Student: What is the target, and where is the site?

Tutor: It is a host attachment protein from Pseudomonadota, possibly just one domain. The site spans a strand and neighboring helices.

Student: The target sequence is: MYHGKPIWVLAANAGFAKLWTAASPSADLEEFKVFENPEARLHERDLTSDLPGRAFDSAGEGRHAMEQQVSPKKEIAIRFAQEIARYLIKNRDAMEKLYVAAGPEFLGLLRQSLNGNWDDDRLVEFSKDYTGLDGRALRSRLPDYL

Our starting antibody Fv is: VH: EVQLQESGPSLVKPSQTLSLTCSVTGDSISIGLWSWIRKFPGNKLEYMGYIIAGGYATYHPSLKSRISITRDTSKNQYYLQLNSVTTEDTATYYCASGPGSVWGAGTTVTVSS VL: DIVLTQSPATLSVTPGDSVSLSCRASQSVFSQLHWYQQKSHESPRLLIKYASTSVSGIPSRFSGSGSGTDFTLSINSVETEDFGMYFCQQDFDNPITFGGGTKLEIK

Modelled complex:
Amino acid sequence: MYHGKPIWVLAANAGFAKLWTAASPSADLEEFKVFENPEARLHERDLTSDLPGRAFDSAGEGRHAMEQQVSPKKEIAIRFAQEIARYLIKNRDAMEKLYVAAGPEFLGLLRQSLNGNWDDDRLVEFSKDYTGLDGRALRSRLPDYL
Amino acid sequence: EVQLQESGPSLVKPSQTLSLTCSVTGDSISIGLWSWIRKFPGNKLEYMGYIIAGGYATYHPSLKSRISITRDTSKNQYYLQLNSVTTEDTATYYCASGPGSVWGAGTTVTVSS
Amino acid sequence: DIVLTQSPATLSVTPGDSVSLSCRASQSVFSQLHWYQQKSHESPRLLIKYASTSVSGIPSRFSGSGSGTDFTLSINSVETEDFGMYFCQQDFDNPITFGGGTKLEIK
Repeated sequence: MYHGKPIWVLAANAGFAKLWTAASPSADLEEFKVFENPEARLHERDLTSDLPGRAFDSAGEGRHAMEQQVSPKKEIAIRFAQEIARYLIKNRDAMEKLYVAAGPEFLGLLRQSLNGNWDDDRLVEFSKDYTGLDGRALRSRLPDYL
Repeated sequence: EVQLQESGPSLVKPSQTLSLTCSVTGDSISIGLWSWIRKFPGNKLEYMGYIIAGGYATYHPSLKSRISITRDTSKNQYYLQLNSVTTEDTATYYCASGPGSVWGAGTTVTVSS
Repeated sequence: DIVLTQSPATLSVTPGDSVSLSCRASQSVFSQLHWYQQKSHESPRLLIKYASTSVSGIPSRFSGSGSGTDFTLSINSVETEDFGMYFCQQDFDNPITFGGGTKLEIK
């Protein structure tokens, strides 16, 4: 019988993240926590190019006005990565090991937010956005022995 | 649809152990997070703790010395055990999925001599 | 522990009024704040998740806003079935905590 702490697995992108646990290194994954980033959805649904004044500026003024609207998107992703990282750090003692899967850009933001708080032996990274996978599919992307 | 139902005694004497069962239908308790929450007289809510995969439980620090949350996945049930109760433990006890996505009907437990 | 302070403690209104309920966290919970309604003799039910995300089956007159430490639940045109207790909850940090509640009652 395995007597260690659960293994944690995070799959994340800039708008959505899920946490799973495995009861033992050979066990299946069980989902237990979801993160949603409502600011990412509002930004994507905010059709700022349709605003009369800004649309006119975009058509005739080049990229200056558009850059102001796009810059908040990066800040929103950074804040979401910080949110996830702080949750993981505060719960570090509840996990035996942490697997993190995210696309390259968001993984970099997570890594920056986790910096200095993890032993390399306890953190394994995958440069893939697995947020669309169910637990069985995600488990198949991970080592047989976690 | 997920449904939760609490069962157990409505009256417990001081110093005894309070034991409650949550029966779950419409979802498997081997997936997700399953909670116990109580509401005191005066409408104060306290999140007592939860259980996740592998039977790992997390408890409110004030209860940690006397609380236990366990599960039986074959019965699709999870349990609350609260030791050494006092009259201050008189409350309505709820089980809930996740942090509070779906709640049971609640069971009122009075601690009295 | 993250303390959630709800105000006002009691809010007396006439059906048709629009109201706002406040929840303030003692430290940032980002968007991990949720709103519940509990009517007399009923279990709590989830109204709004992640500060502002609507929940299936909840009337559109309920909406949420805020992030960080300051959050608002808004009810546009209160109906008679809306009277009861309202609680905020954070699940960003353990222990998970609730606010003290706001009682919405008929004037």

Tutor: Numbering is sequential along each chain. Binder residues carry a VH or VL label; unlabeled residues are the target's. All structures and outcomes here are computed, with no experimental test behind them.

Student: What does VH Ile31 to Lys do, in CDR-H1?

Tutor: It comes out ahead in the prediction and becomes the template. The isoleucine only grazes Glu30, and the lysine holds no lasting contact, so the contacts don't explain the gain.

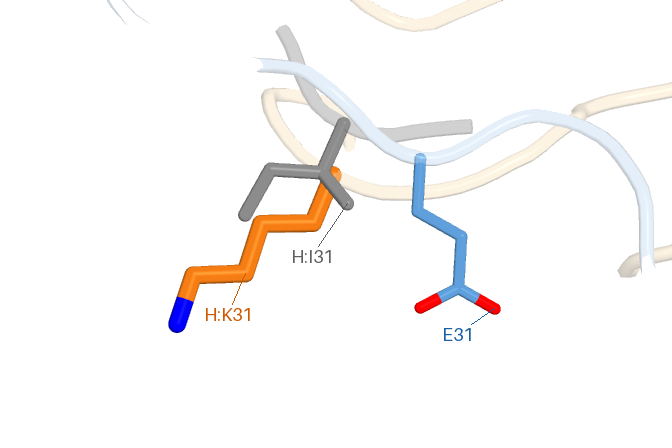
VH Ile31 to Lys near Glu31, with the old side chain gray, the new one orange and target residues blue. Here and below, any dashes link polar atoms that lie close in one sampled model; the description keeps to bonds found in a majority of the models.

Student: And VL Asp93 to Tyr, in CDR-L3?

Tutor: That is predicted to destabilize the complex greatly, so we keep the template. The aspartate rests against Lys90 and forms a salt bridge with it. Neutral tyrosine cannot supply that charge, which may be why no reliable pose emerges.

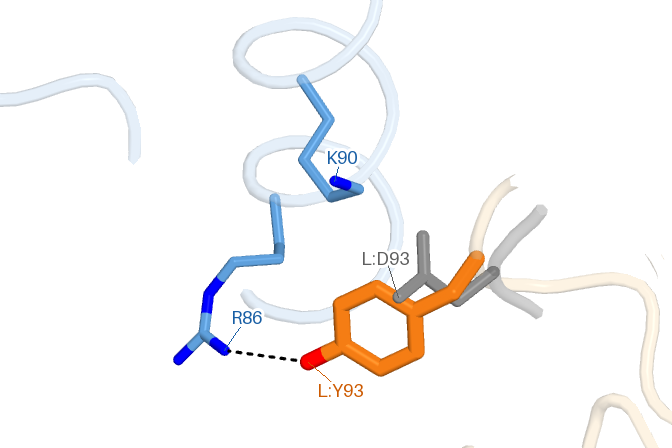
VL Asp93 to Tyr, with Arg86 and Lys90.

Student: What about VL Gln32 to Asp, in CDR-L1?

Tutor: The design falls far behind in the prediction and is dropped. The glutamine hydrogen-bonds to Lys33 and Glu83 and lies against Phe35. The variant's placement is uncertain, but a negative charge beside Glu83 would plausibly be repelled.

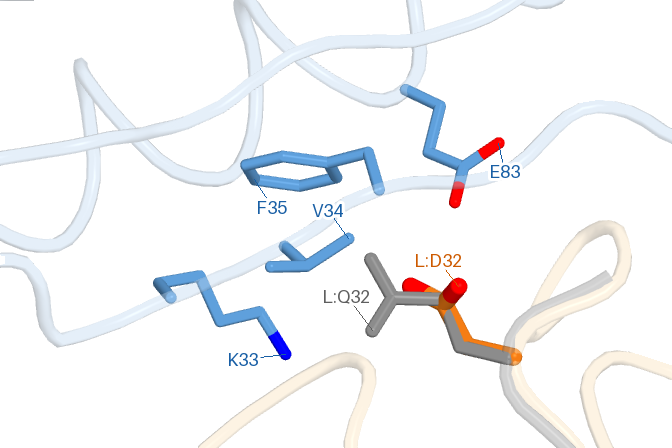
VL Gln32 to Asp laid onto the template's pose, with Lys33, Val34, Phe35 and Glu83.

Student: How does VL Asp91 to Ile fare, in CDR-L3?

Tutor: It is computed to be highly unfavorable and is discarded. The aspartate holds Lys33 through a salt bridge and a backbone hydrogen bond. Isoleucine offers the lysine's charge no partner, a likely reason the model finds no convincing pose.

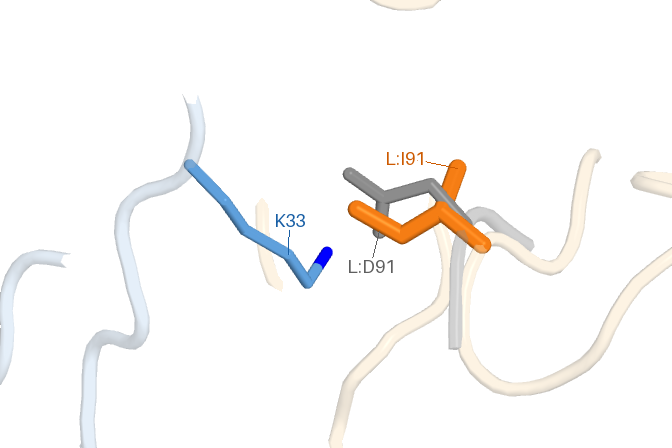
VL Asp91 to Ile, with Lys33.

Student: And its neighbor, VL Phe92 to Leu?

Tutor: The modelled interaction gets stronger, and this becomes the template. Leucine keeps the ring's contacts with Glu83 and Arg86 and adds Tyr87. VL Gln27 and the backbone of VL Ser28 gain hydrogen bonds to Arg86, while VL Gln32 now nestles against Glu83. The smaller hydrophobic side chain may let both loops settle closer to the helix.

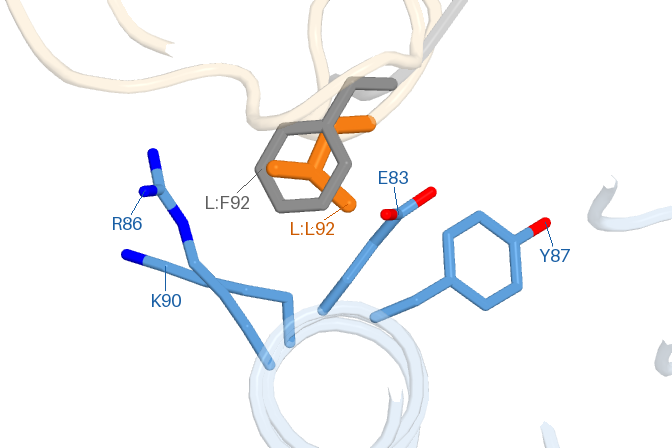
VL Phe92 to Leu, with Glu83, Arg86, Tyr87 and Lys90.

Student: What happens with VL Phe30 to Tyr, in CDR-L1?

Tutor: It is predicted to weaken binding, so phenylalanine stays. Both rings lie against Gln82 and Glu83, and tyrosine also reaches Arg79. However, its hydroxyl gains no hydrogen bond, and VL Asn94 loses its bond to Asn91, which may account for the setback.

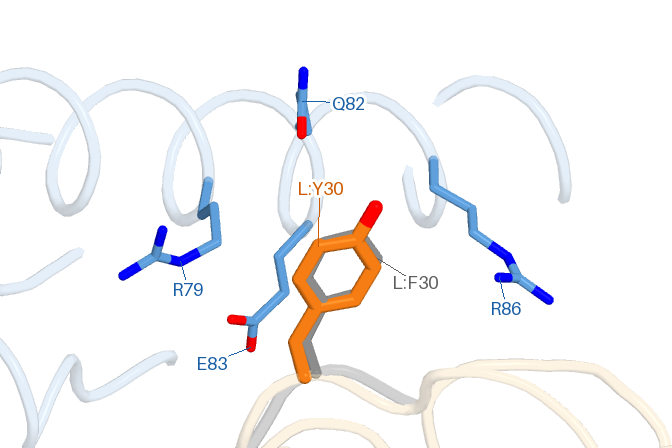
VL Phe30 to Tyr, with Arg79, Gln82, Glu83 and Arg86.

Student: And VL Phe30 to Leu?

Tutor: That comes out far behind in the prediction, leaving the template unchanged. No trustworthy pose is found. Perhaps leucine cannot replace the broad, flat surface that the ring lays over Gln82 and Glu83.

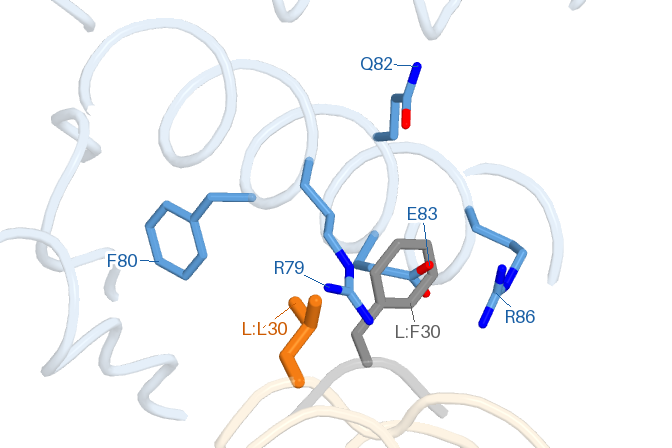
VL Phe30 to Leu, with Arg79, Phe80, Gln82, Glu83 and Arg86.

Student: Next door, what does VL Ser31 to Lys do?

Tutor: The modelled interaction gets weaker, and we keep serine. Lysine trades the serine's contact with Pro38 for packing and a salt bridge with Glu39, while VL Thr53 loses its hydrogen bond to Arg41. The new charge pair apparently does not repay what is disturbed.

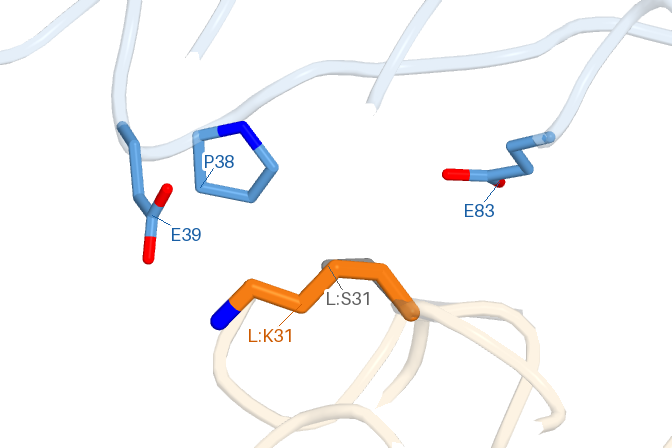
VL Ser31 to Lys, with Pro38, Glu39 and Glu83.

Student: How about VL Gln32 to Ser?

Tutor: It is predicted to strengthen binding greatly, and we adopt it as the template. Serine gives up the glutamine's bond to Lys33 and its packing on Phe35 and Glu83, but hydrogen-bonds to Glu83 through both backbone and side chain. VL Tyr50 now meets Phe35. A small, neutral donor probably suits this acidic neighbor better than the longer glutamine or charged aspartate.

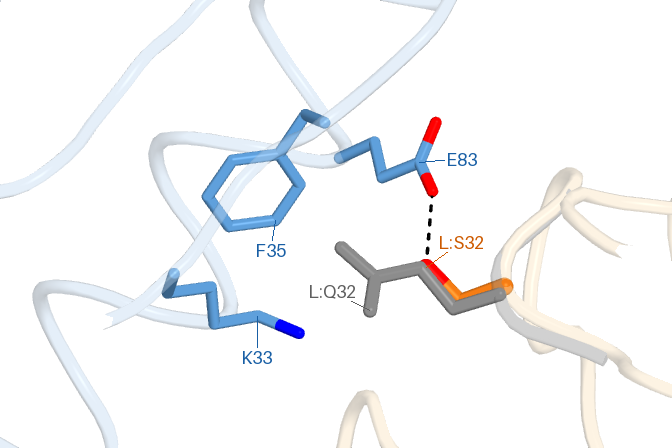
VL Gln32 to Ser, with Lys33, Phe35 and Glu83.

Student: What does VH Leu33 to Trp do, in CDR-H1?

Tutor: The prediction is essentially unchanged, so leucine stays. Tryptophan keeps the contact with Phe32 and extends to Lys33, and VH Tyr50 also meets Phe32. There seems to be room for the bulk, but the added contact brings no clear benefit.

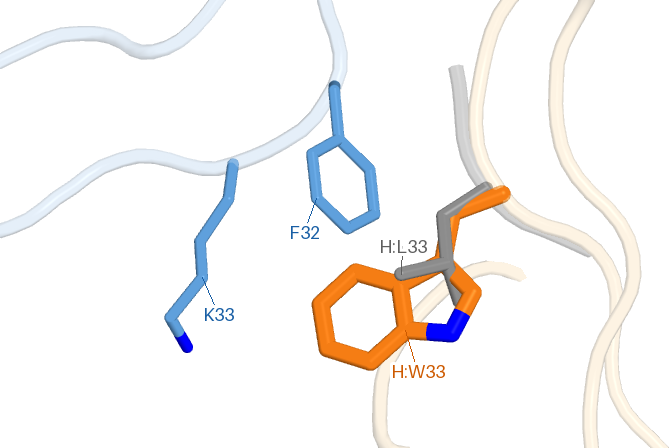
VH Leu33 to Trp, with Phe32 and Lys33.

Student: And VL Asp93 to Trp?

Tutor: That is computed to be strongly unfavorable and is set aside. In this template the aspartate forms salt bridges with Arg86 and Lys90, whereas tryptophan merely leans on Arg86. VL Gln27 and VL Ser28 lose their bonds to Arg86, and VL Asp91 loses its backbone bond to Lys33. VL Thr53 gains a bond to Glu36 and VL Asn94 touches Lys90, but, as with tyrosine, a ring seems a poor substitute for the charge.

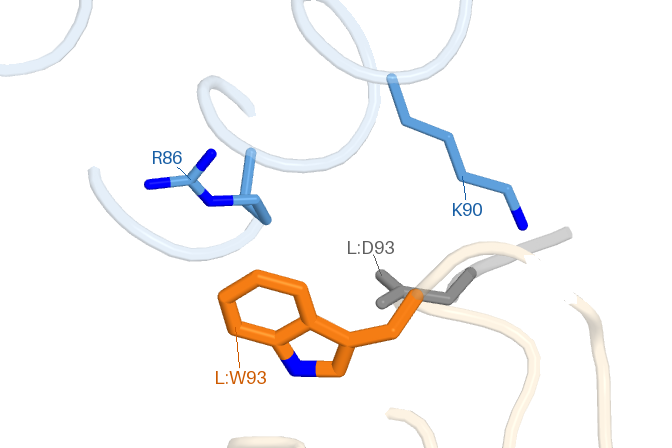
VL Asp93 to Trp, with Arg86 and Lys90.

Student: What about VH Ser30 to Leu, in CDR-H1?

Tutor: It comes out about level in the prediction, and the template stands. Serine only brushes Glu30 and leucine has no stable contact, suggesting a peripheral position. VH Ile52 loses contact with Phe32 and VL Gln27 its bond to Arg86, without evident cost.

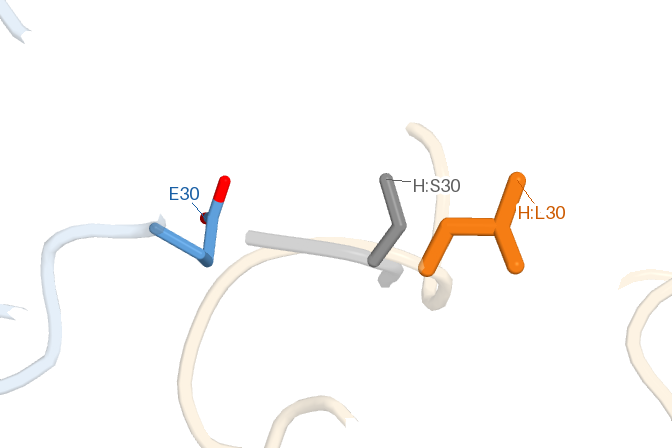
VH Ser30 to Leu, with Glu30.

Student: How does VL Asp91 to Arg fare?

Tutor: It is predicted to destabilize the complex severely, so aspartate remains. No dependable pose appears. Reversing the charge would replace the salt bridge to Lys33 with likely repulsion.

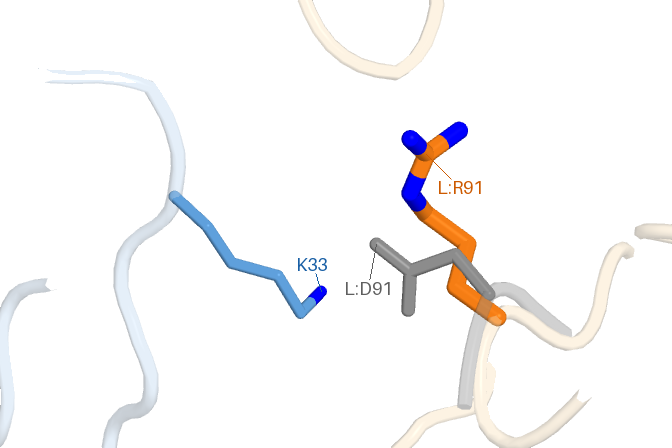
VL Asp91 to Arg laid onto the template's pose, with Lys33.

Student: And VL Phe30 to Ile?

Tutor: The modelled interaction gets much weaker, and the mutation is dropped. Phenylalanine here covers Arg79, Gln82 and Glu83, while the isoleucine design cannot be placed with confidence. Together with leucine, this suggests that hydrophobicity without a ring is insufficient.

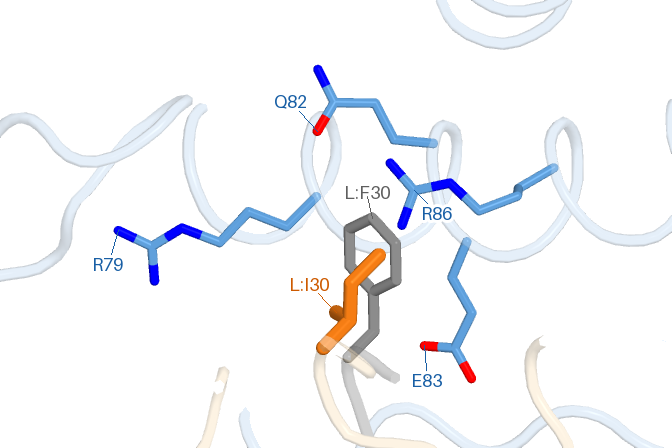
VL Phe30 to Ile, with Arg79, Gln82, Glu83 and Arg86.

Student: What does VL Phe30 to Tyr do on the current template?

Tutor: This time it is computed to be roughly neutral, and phenylalanine is retained. Both rings cover Arg79, Gln82 and Glu83, though with tyrosine VL Leu92 loses contact with Tyr87 and VL Asn94 its bond to Asn91. The contacts don't explain why it is tolerated better now.

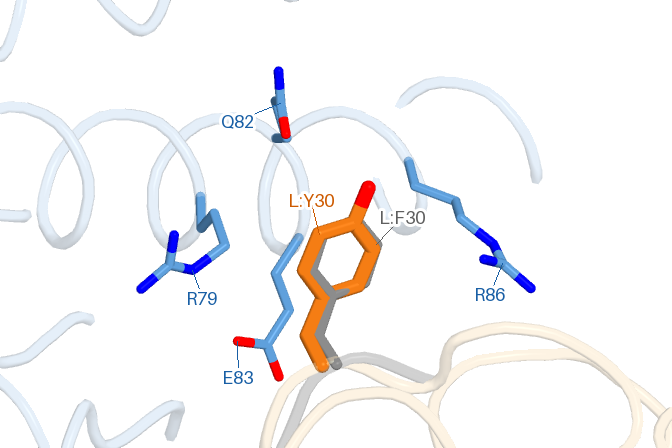
VL Phe30 to Tyr, with Arg79, Gln82, Glu83 and Arg86.

Student: And VL Asp91 to Gln?

Tutor: It comes out behind in the prediction and is not kept. Glutamine only skims Lys33 and Tyr87, losing the salt bridge and backbone bond, and VL Asn94 loses its bond to Asn91. Its polarity may make it less damaging than isoleucine or arginine, but Lys33 appears to need a negative partner.

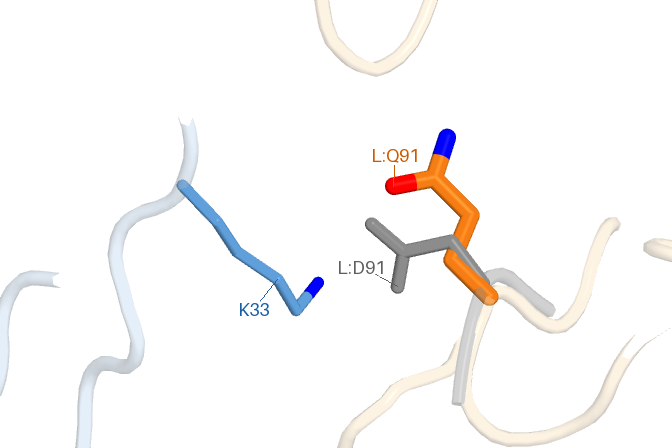
VL Asp91 to Gln, with Lys33.

Student: Which design is best overall?

Tutor: The one combining VH Ile31 to Lys, VL Phe92 to Leu and VL Gln32 to Ser. It comes out far ahead of the start in the prediction, with a confidently modelled interface.

Its sequence is: VH: EVQLQESGPSLVKPSQTLSLTCSVTGDSISKGLWSWIRKFPGNKLEYMGYIIAGGYATYHPSLKSRISITRDTSKNQYYLQLNSVTTEDTATYYCASGPGSVWGAGTTVTVSS VL: DIVLTQSPATLSVTPGDSVSLSCRASQSVFSSLHWYQQKSHESPRLLIKYASTSVSGIPSRFSGSGSGTDFTLSINSVETEDFGMYFCQQDLDNPITFGGGTKLEIK

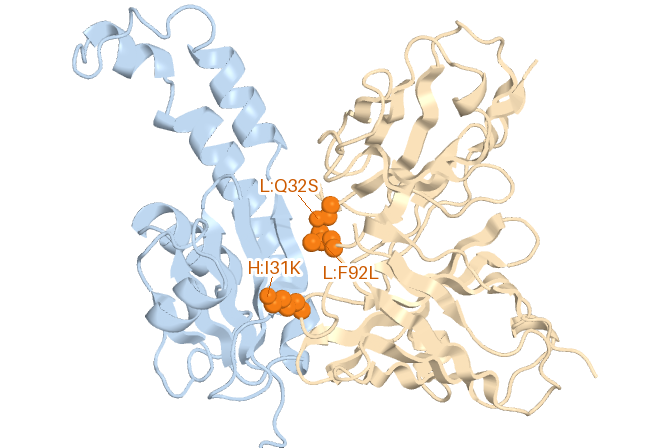
The whole final complex, with the target pale blue, the binder pale orange and side chains that differ from the start as orange spheres.

Student: So what does this target want from a binder?

Tutor: The predictions favor acidic residues at VL 91, facing Lys33, and at VL 93, facing Arg86 and Lys90. Along that helix, they favor an aromatic ring at VL 30, a small neutral hydrogen-bond donor at VL 32 for Glu83, and leucine over phenylalanine at VL 92.

On the strand, the modelled interface rests on VH Gly32 pairing its backbone with Glu31, VH Leu33 and VH Ile52 against Phe32, and VL Tyr50 along Val34 to Glu36, though of these only VH Leu33 is varied. Lysine is favored at VH 31, where it touches Glu30 in the final model, while extra bulk at VH 30 or VH 33 adds nothing clear.

The predictions argue against removing either CDR-L3 negative charge, placing an acid at VL 32, swapping the VL 30 ring for a branched aliphatic side chain, or putting lysine at VL 31.